# An antibody Fv against a rubredoxin-like domain

A loop tyrosine is the landmark of this site on the rubredoxin-like domain-containing protein from Weeksellaceae. The starting antibody Fv gathers its heavy-chain loops around that ring, while its light chain covers the neighbouring surface. The structures and binding effects described here all come from computation, with nothing measured.

Target sequence: MIEYNCRVCGFNIFPDEFWEDESPTYLICPCCGCESGNDDYKIDSIKQYRDIWISKGAKWFNPKEIPEDWHLEEQLEKIPTKFR

Starting design: VH: DVQLQESGPSLVKPSQTLSLTCSVTGDSISSNAYSWIRKFPGNRLEYMGYVDIDDDTRYNPSLKSRISITRDTSKNQYYLDLNSVTTEDTATYYCANRPLQYWGQGTLVTVSA VL: DIVLTQSPATLSVTPGNSVSLSCRASQSVRYYLHWYQQKSHESPRLLIKAAWYRESGIPSRFSGSGSGTDFTLSINSVETEDFGMYFCQQSSRRLVTFGGGTKLEIK

The two are predicted to dock like this:
């Protein structure tokens, strides 16, 4: 199972991969800054990272990569249910 | 608060196996991946490889036939074995977490007859 | 393998002046390029993560820029504590590689 969506914020990094058959790629999400394999192994860690990120205004880790017409709530809908 | 400390011999003879231990405190190695890196004389850094939470390993291809990284989660330790060493393996060896945010202090290993 | 080429190999600077250190990747690493400082007898210290993100506790005189293949570490108004080795490192692949380093020394 290849995971293209950040477990924290739902950002789709296709064609790159955050996880590959339960093996992290260690890529850093340009949206929330979550590092695959460092911050997102456990659901409690995922939720804590997300809560902090949202409480600070859901700012992009790399602002140069913000898509046109980006909306936080639309992106959060892309988080797989098991990581909500 | 994550701390890493390397331990092992400082002198190894050619053709022997270099064996090092990294002791981790402040984090569980069952929850994260951990790495070995070495620095040669002349300041060249080489990433050696890592072991992940599933005991899967990834090694630098230049070392693949000689390197083994293992761990003991009950002791919160992980290990480097480098077989068939030569004087070219003389370096300072570091353990670090996979993102390379937290590093051990390093241990100099000299390979000499 | 992704080769990282750092230049110059040695950079001599008078404290108070500003410098830029270069790192060039043999293939695109997007923004997955990180900068480390290593002083004598110390372990490497992460300065800049993901091309531009300054780690907690790193002085604001350090900044990073670039993407793809060309990256720069800038030190504005160098202080005496800044002298040492600087390495770039890429994480766009699971097998990490480092640059050859730039030695920053007093002029």
């Amino acid at each position: 199972m290849i995971e293209y969506n950040c477990r924290v914020c739902g950002f789709n990094i296709f064609p790159d991969e955050f996880w590959e058959d339960e093996s992290p790629t260690y890529l850093i999400c340009p949206c929330c800054g979550c590092e695959s394999g460092n911050d997102d192994y456990k659901i409690d860690s995922i939720k804590q990272y997300r809560d902090i990120w949202i409480s600070k205004g859901a700012k992009w880790f790399n602002p140069k990569e913000i898509p046109e017409d980006w909306h936080l709530e639309e992106q959060l809908e892309k988080i797989p249910t098991k990581f909500r | 608060d994550v701390q890493l400390q390397e331990s092992g011999p400082s002198l190894v003879k050619p053709s022997q196996t270099l064996s090092l231990t990294c002791s981790v405190t402040g984090d569980s190695i069952s929850s994260n991946a951990y790495s070995w890196i070495r620095k040669f004389p002349g300041n060249r850094l080489e990433y050696m490889g890592y072991v992940d939470i599933d005991d899967d390993t990834r090694y630098n291809p230049s070392l693949k036939s000689r390197i083994s990284i293992t761990r003991d989660t009950s002791k919160n330790q992980y290990y480097l074995d480098l077989n068939s060493v030569t004087t070219e393996d003389t370096a300072t060896y570091y353990c670090a977490n996979r993102p390379l945010q937290y590093w051990g202090q390093g241990t100099l290993v000299t390979v000499s007859a | 393998d992704i080769v990282l080429t750092q230049s110059p190999a040695t950079l001599s600077v008078t404290p108070g002046n500003s410098v830029s250190l270069s790192c060039r990747a043999s293939q695109s690493v997007r923004y997955y390029l990180h900068w480390y400082q290593q002083k004598s007898h110390e372990s490497p210290r992460l300065l800049i993560k993901a091309a531009w993100y300054r780690e907690s506790g790193i002085p604001s005189r350090f900044s990073g820029s670039g993407s793809g293949t060309d990256f720069t570490l800038s030190i504005n108004s160098v202080e005496t504590e800044d002298f040492g080795m600087y390495f770039c490192q890429q994480s766009s692949r699971r097998l990490v590689t480092f640059g050859g380093g730039t030695k920053l020394e007093i002029k």

Binder residues carry H: for the heavy chain or L: for the light chain, and target residues have no prefix. Numbering runs sequentially along each chain rather than following an antibody scheme.

The tyrosine is Y26, and H:A33, H:Y50 and H:R98 lie against it. CDR-L1 covers L27, I28 and P30, CDR-L2 rests on F61, and CDR-L3 reaches the loop from E20 to P24.

## Y26 and the loop leading to it

Trial 1 is H:A33→P + H:Y50→S + L:Y32→G. The original heavy-chain residues touch Y26, while L:Y32 lies on L27 and I28 and hydrogen-bonds to the I28 backbone. Due to these mutations, the predicted interaction is undermined, and they are dropped. The variant cannot be placed reliably on the target. Removing two aromatic rings probably costs packing, though no single mutation can be blamed.

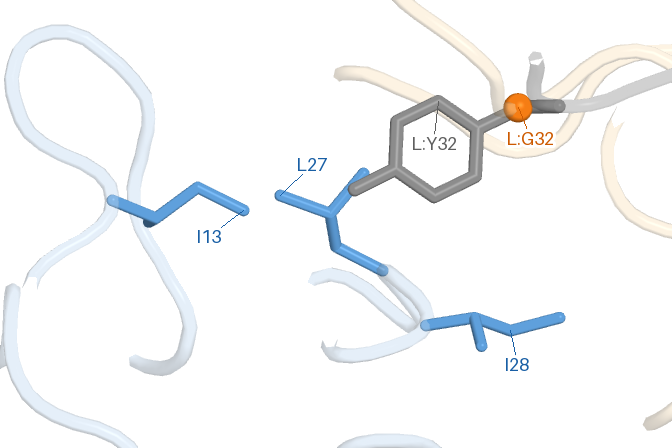
L:Y32→G, with the old side chain in gray, the new one in orange, and target residues I13, L27 and I28 in blue. These views use one predicted model apiece and draw its polar contacts as dashes; some don't hold up in repeat predictions, and the text doesn't count them.

Trial 2 makes L:R94→S in CDR-L3, where the arginine forms a salt bridge with E20 and hydrogen-bonds to the backbone of S23 and P24. Following this mutation, the complex shows greatly impaired predicted binding, so the starting design stands. No dependable pose emerges. Serine has neither the charge nor the reach to tie a carboxylate to nearby backbone carbonyls, which suggests that the arginine is an anchor.

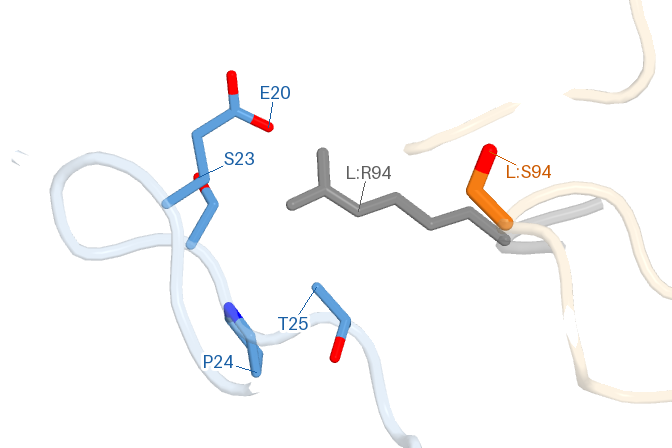
L:R94→S beside target residues E20, S23, P24 and T25.

## The F61 patch and the ridge at I28

Trial 3 puts L:Y53→H into CDR-L2, where the tyrosine rests against F61. This variant is predicted to be a far stronger binder than the starting design and becomes the best design so far. Histidine keeps the F61 contact, while L:Y32 trades its hydrogen bond to the I28 backbone for one to D16. The smaller ring may let the light chain settle better, but the contacts do not explain so large a gain.

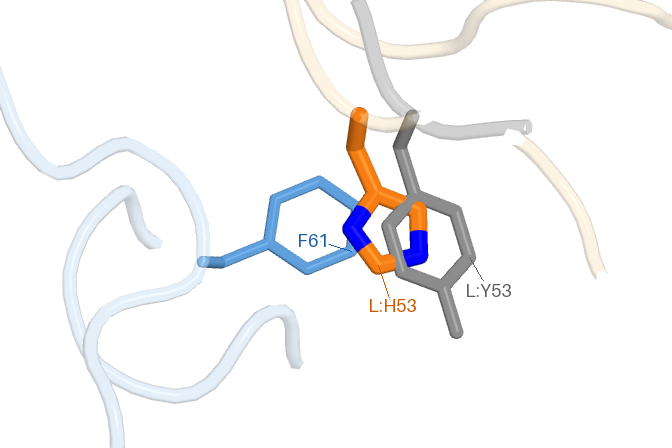
L:Y53→H beside target residue F61.

Trial 4 tries H:A33→P + L:Y31→F. The alanine touches Y26, and the tyrosine lies against P30 and E65 and hydrogen-bonds to the I28 backbone. Against this target, the variant is modelled as a worse binder than the best design so far and is set aside. Both new residues keep the packing, but the hydrogen bond from L:31 disappears. L:Y32 switches from D16 back to the I28 backbone, and the framework residue L:K49 loses a salt bridge with E35. The missing hydroxyl is a plausible cost, though this pair does not isolate it.

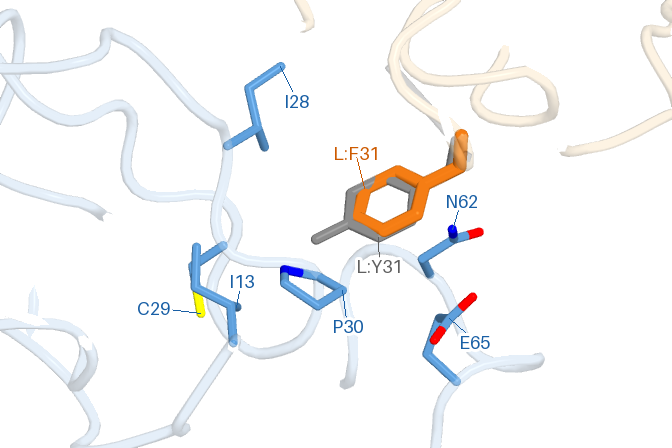
L:Y31→F among target residues including I28, P30 and E65.

## The heavy chain near N38

Trial 5 combines H:N32→R + H:A33→P + H:P99→S. In CDR-H1, the asparagine grazes N38 and the alanine meets Y26; in CDR-H3, the proline sits against E35 and N38. Due to these mutations, the computed interaction is reinforced, and all three are carried forward. H:R32 still only brushes N38, H:P33 stays on Y26, and H:S99 hardly reaches E35, so the contacts offer no clear explanation. Adding a proline to one loop and removing one from another may favor better-fitting loop shapes.

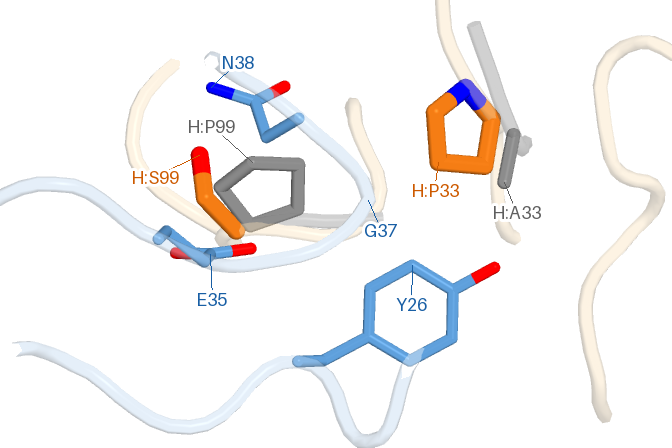
H:A33→P and H:P99→S with target residues Y26, E35, G37 and N38.

## The light chain over L27, I28 and P30

Trial 6 is L:A50→L + L:S92→N. The CDR-L2 alanine touches F61, and the CDR-L3 serine skims L27. Following these mutations, the complex shows impaired binding in the prediction, and neither is kept. Leucine reaches I28 as well as F61, while asparagine makes only glancing contact with D16 and L27. L:Y32 loses its packing against I28, and the L:K49 salt bridge opens. The larger leucine may displace a useful neighbour.

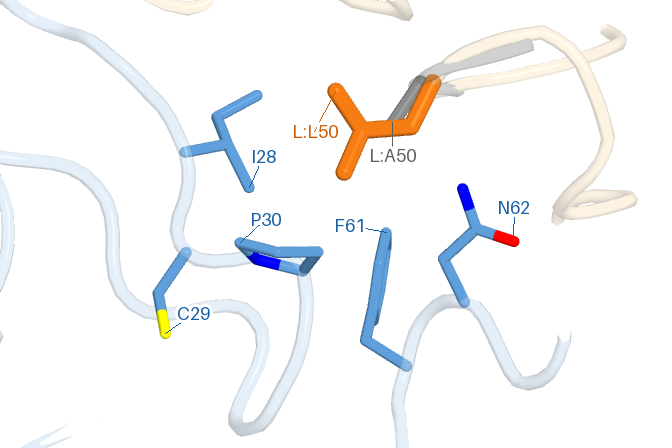
L:A50→L near target residues I28, P30, F61 and N62.

Trial 7 makes L:S91→A, at another CDR-L3 serine on the fringe of L27. The variant is about the same as the best design so far in predicted binding, so serine stays. Alanine is just as peripheral, suggesting that the hydroxyl contributes little. Elsewhere, L:R94 gains contact with Y26 and L:K49 loses its bridge to E35.

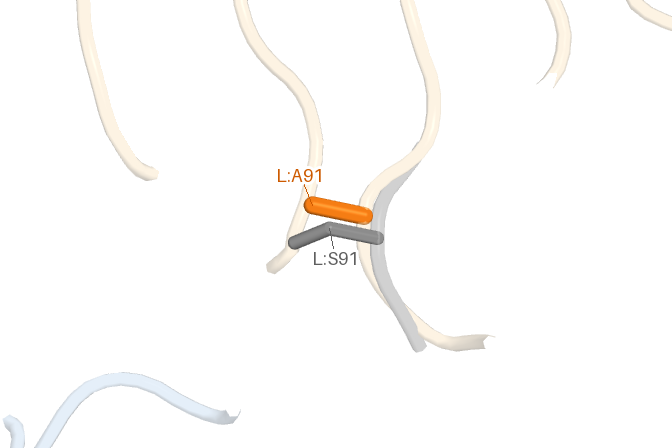
L:S91→A, with no target residue close enough to be drawn.

Trial 8 tests L:Y31→F alone. In the current design, this tyrosine lies against P30 and E65 without its earlier hydrogen bond to I28. The variant is expected to be about as good a binder as the best design so far, which is retained. Phenylalanine holds P30 but lets go of E65, so the ring seems sufficient in this background. The L:K49 salt bridge again disappears without evident cost, making it a poor explanation for the earlier setbacks.

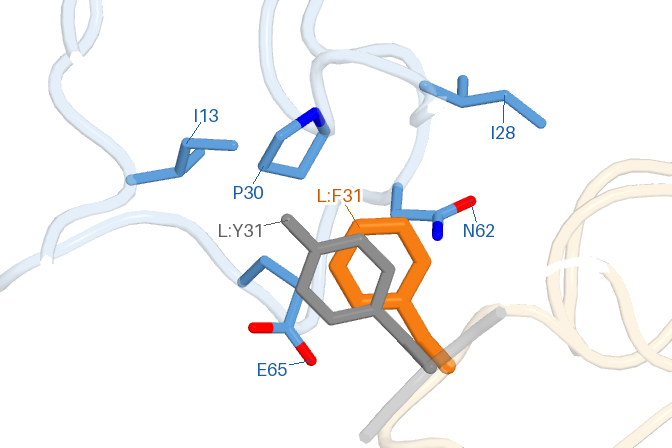
L:Y31→F with target residues I13, I28, P30, N62 and E65.

## CDR-H2 and CDR-L1 across the site

Trial 9 pairs H:Y50→R + L:H34→Y. The CDR-H2 tyrosine leans on Y26, and the CDR-L1 histidine scarcely meets I28. Due to this pair, the predicted interaction is severely undermined, and both are discarded. There is no trustworthy pose to inspect. Arginine may be a poor substitute for ring packing at Y26, or the larger residue at L:34 may crowd the interface.

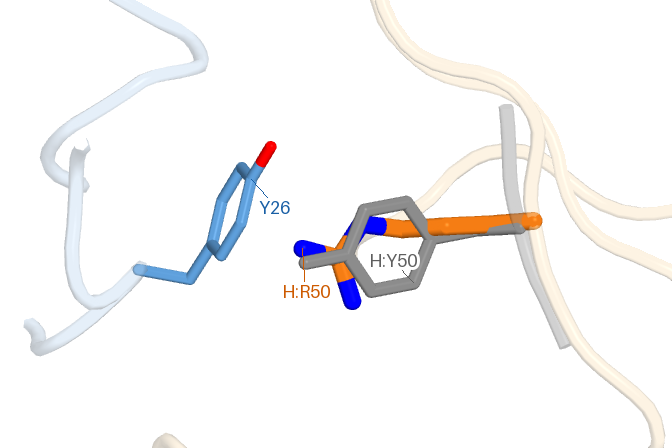
H:Y50→R beside target residue Y26, with the variant laid onto the earlier design's pose.

Trial 10 is H:D52→K + H:I53→L + L:Y31→V. The aspartate grazes Y26, the isoleucine rests on Y41, and the tyrosine covers P30 and E65. Following these mutations, the complex shows sharply impaired modelled binding, and none is retained. The binder shifts: H:K52 forms a salt bridge with D21, H:L53 moves to S23, and L:V31 meets N62. H:Y50 leaves Y26 to hydrogen-bond with E20, and H:D54 comes close to the like-charged D21. The lysine may draw CDR-H2 toward this acidic stretch at the expense of the original packing.

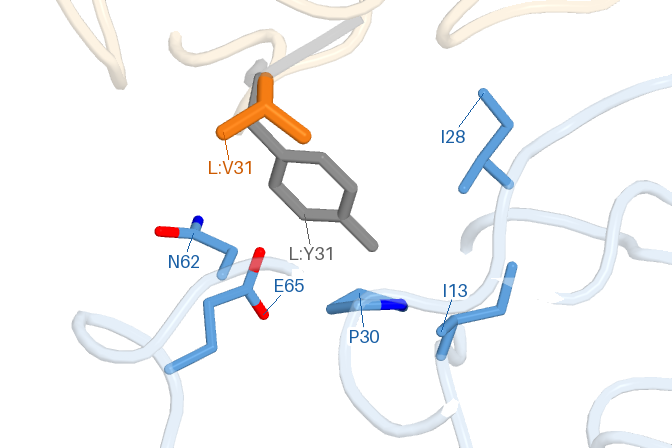
L:Y31→V with target residues including P30, N62 and E65.

Trial 11 combines H:I53→V + L:R30→K + L:Y32→K. The isoleucine touches Y41, the arginine pairs with D16, and the tyrosine hydrogen-bonds to D16 while covering L27 and I28. This variant is predicted to be a much weaker binder than the best design so far and is dropped. Valine keeps Y41 and L:K30 keeps the salt bridge, but L:K32 holds only L27, and L:Y31 comes off P30. New salt bridges from H:R32 to D39 and H:R98 to E35 do not compensate. A charge replacing a ring over hydrophobic side chains is the likeliest cause, though it is not tested alone.

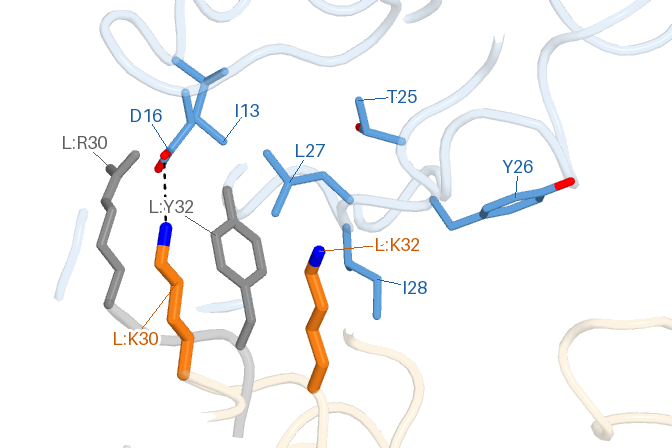
L:Y32→K and L:R30→K near target residues I13, D16, L27 and I28.

Trial 12 tries H:Y50→N + L:Y32→I, replacing the tyrosine on Y26 and the one spanning D16, L27 and I28. For this target, the variant is computed to be a worse binder than the best design so far, so both tyrosines stay. Asparagine hardly reaches Y26, and isoleucine covers L27 and I28 but cannot hydrogen-bond to D16. H:R58 gains a hydrogen bond to Y26, while L:R93 takes over E20 from L:R94, which also releases the P24 backbone. The smaller side chains seem to replace only part of what the rings provide.

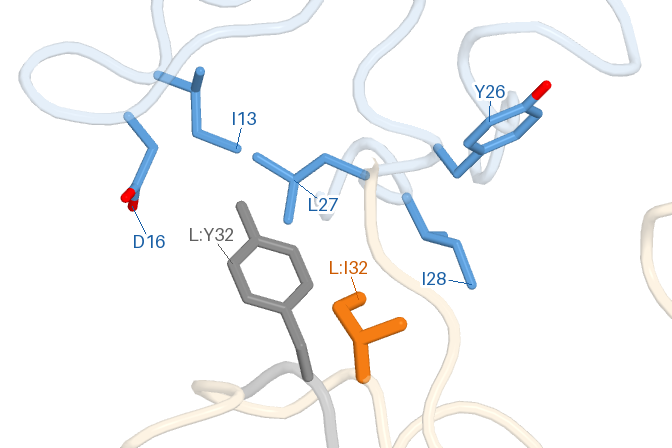
L:Y32→I beside target residues I13, D16, Y26, L27 and I28.

## CDR-H3 at Y26

Trial 13 makes H:R98→I, where the arginine lies against Y26. Due to this mutation, the modelled interaction is badly undermined, and arginine is kept. Isoleucine still touches Y26 and adds N38, but L:R94 loses its hold on E20, the P24 backbone and T25. The long arginine may therefore help seat the Fv so that the light-chain anchor can engage.

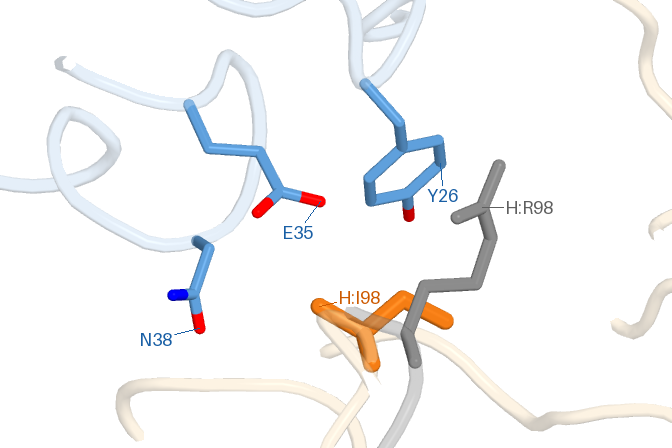
H:R98→I with target residues Y26, E35 and N38.

## The first and second CDRs of each chain

Trial 14 pairs H:R32→K + L:Y32→W. The arginine only brushes N38, while the tyrosine covers L27 and I28 and hydrogen-bonds to D16. Following these mutations, the complex shows improved predicted binding, and both enter the best design so far. Lysine now settles against N38. Tryptophan spreads across I13, D16, L27 and I28 and hydrogen-bonds to the I28 backbone, while the L:K49 salt bridge is lost. An indole offers a broad nonpolar face and a hydrogen-bond donor, which plausibly suits this patch, although the lysine may share the credit.

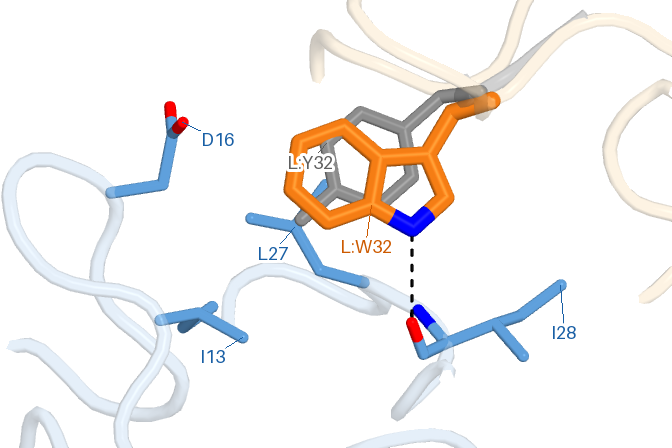
L:Y32→W beside target residues I13, D16, L27 and I28.

Trial 15 is H:Y50→K + L:Y31→R, replacing the ring on Y26 and the ring on P30 and E65. The variant is expected to be a far weaker binder than the best design so far and is not kept. It finds no convincing placement. Despite the acidic residues nearby, flexible positive side chains apparently cannot stand in for aromatic packing at one or both positions.

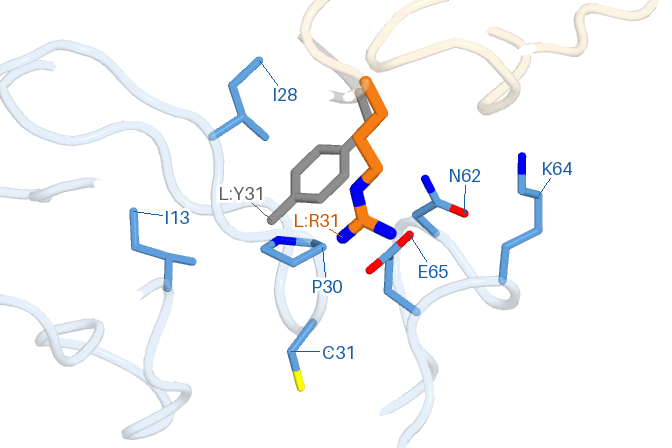
L:Y31→R near target residues I28, P30, K64 and E65, with the variant laid onto the earlier design's pose.

Trial 16 tries H:D52→K + L:H53→F. The aspartate lies at the edge of Y26, and the histidine rests on F61. Against this target, the variant is predicted to be a much worse binder than the best design so far and is discarded. Phenylalanine keeps F61, but the binder shifts, with H:K52 pairing with D21 and H:R58 with E20. H:Y50 comes off Y26, H:K32 off N38, and L:W32 loses its packing on I28. The resemblance to trial 10 points toward the lysine, though neither trial isolates it.

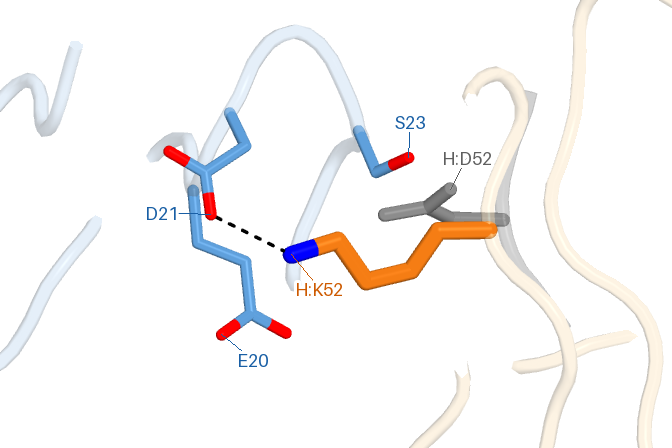
H:D52→K near target residues E20, D21 and S23, with the old binder laid onto the new pose.

## The whole interface

The best design overall comes from trial 14 and carries H:N32→K + H:A33→P + H:P99→S + L:Y32→W + L:Y53→H relative to the start. It is predicted to bind far better than the starting design, and its interface is modelled with confidence.

Final design: VH: DVQLQESGPSLVKPSQTLSLTCSVTGDSISSKPYSWIRKFPGNRLEYMGYVDIDDDTRYNPSLKSRISITRDTSKNQYYLDLNSVTTEDTATYYCANRSLQYWGQGTLVTVSA VL: DIVLTQSPATLSVTPGNSVSLSCRASQSVRYWLHWYQQKSHESPRLLIKAAWHRESGIPSRFSGSGSGTDFTLSINSVETEDFGMYFCQQSSRRLVTFGGGTKLEIK

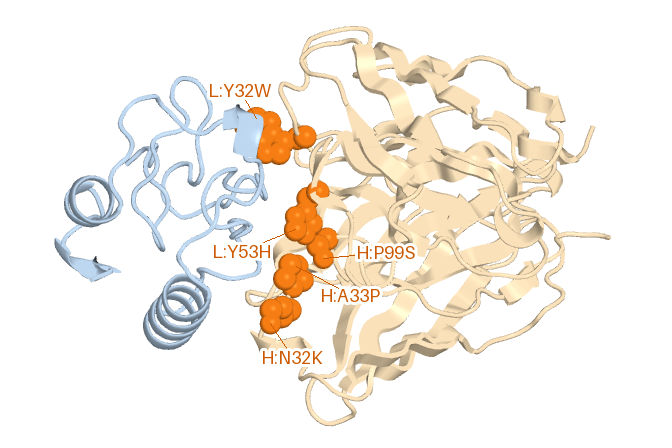
The final complex, with the target in pale blue, the binder in pale orange, and side chains that differ from the start as orange spheres.

The predictions favor arginine at L:94, gripping E20 and the S23–P24 backbone, and at H:98, against Y26. They also favor histidine over tyrosine at L:53, on F61. Single mutations support each of these choices.

With less certainty, they favor aromatic rings at H:50 on Y26, at L:31 on P30, and at L:32, where tryptophan combines hydrophobic coverage with a backbone hydrogen bond. H:K32, H:P33 and H:S99 belong to favorable combinations, but their separate contributions are unknown. Around this core, the final model keeps a positive L:R30 at D16, a nonpolar H:I53 at Y41 and a small L:A50 at F61.

The predictions disfavor combinations that swap the interface rings for small, aliphatic or charged side chains, add bulk at L:50, or put lysine at H:52. This acidic target readily offers new salt bridges, but in these models they do not repay lost packing on Y26, I28 and P30.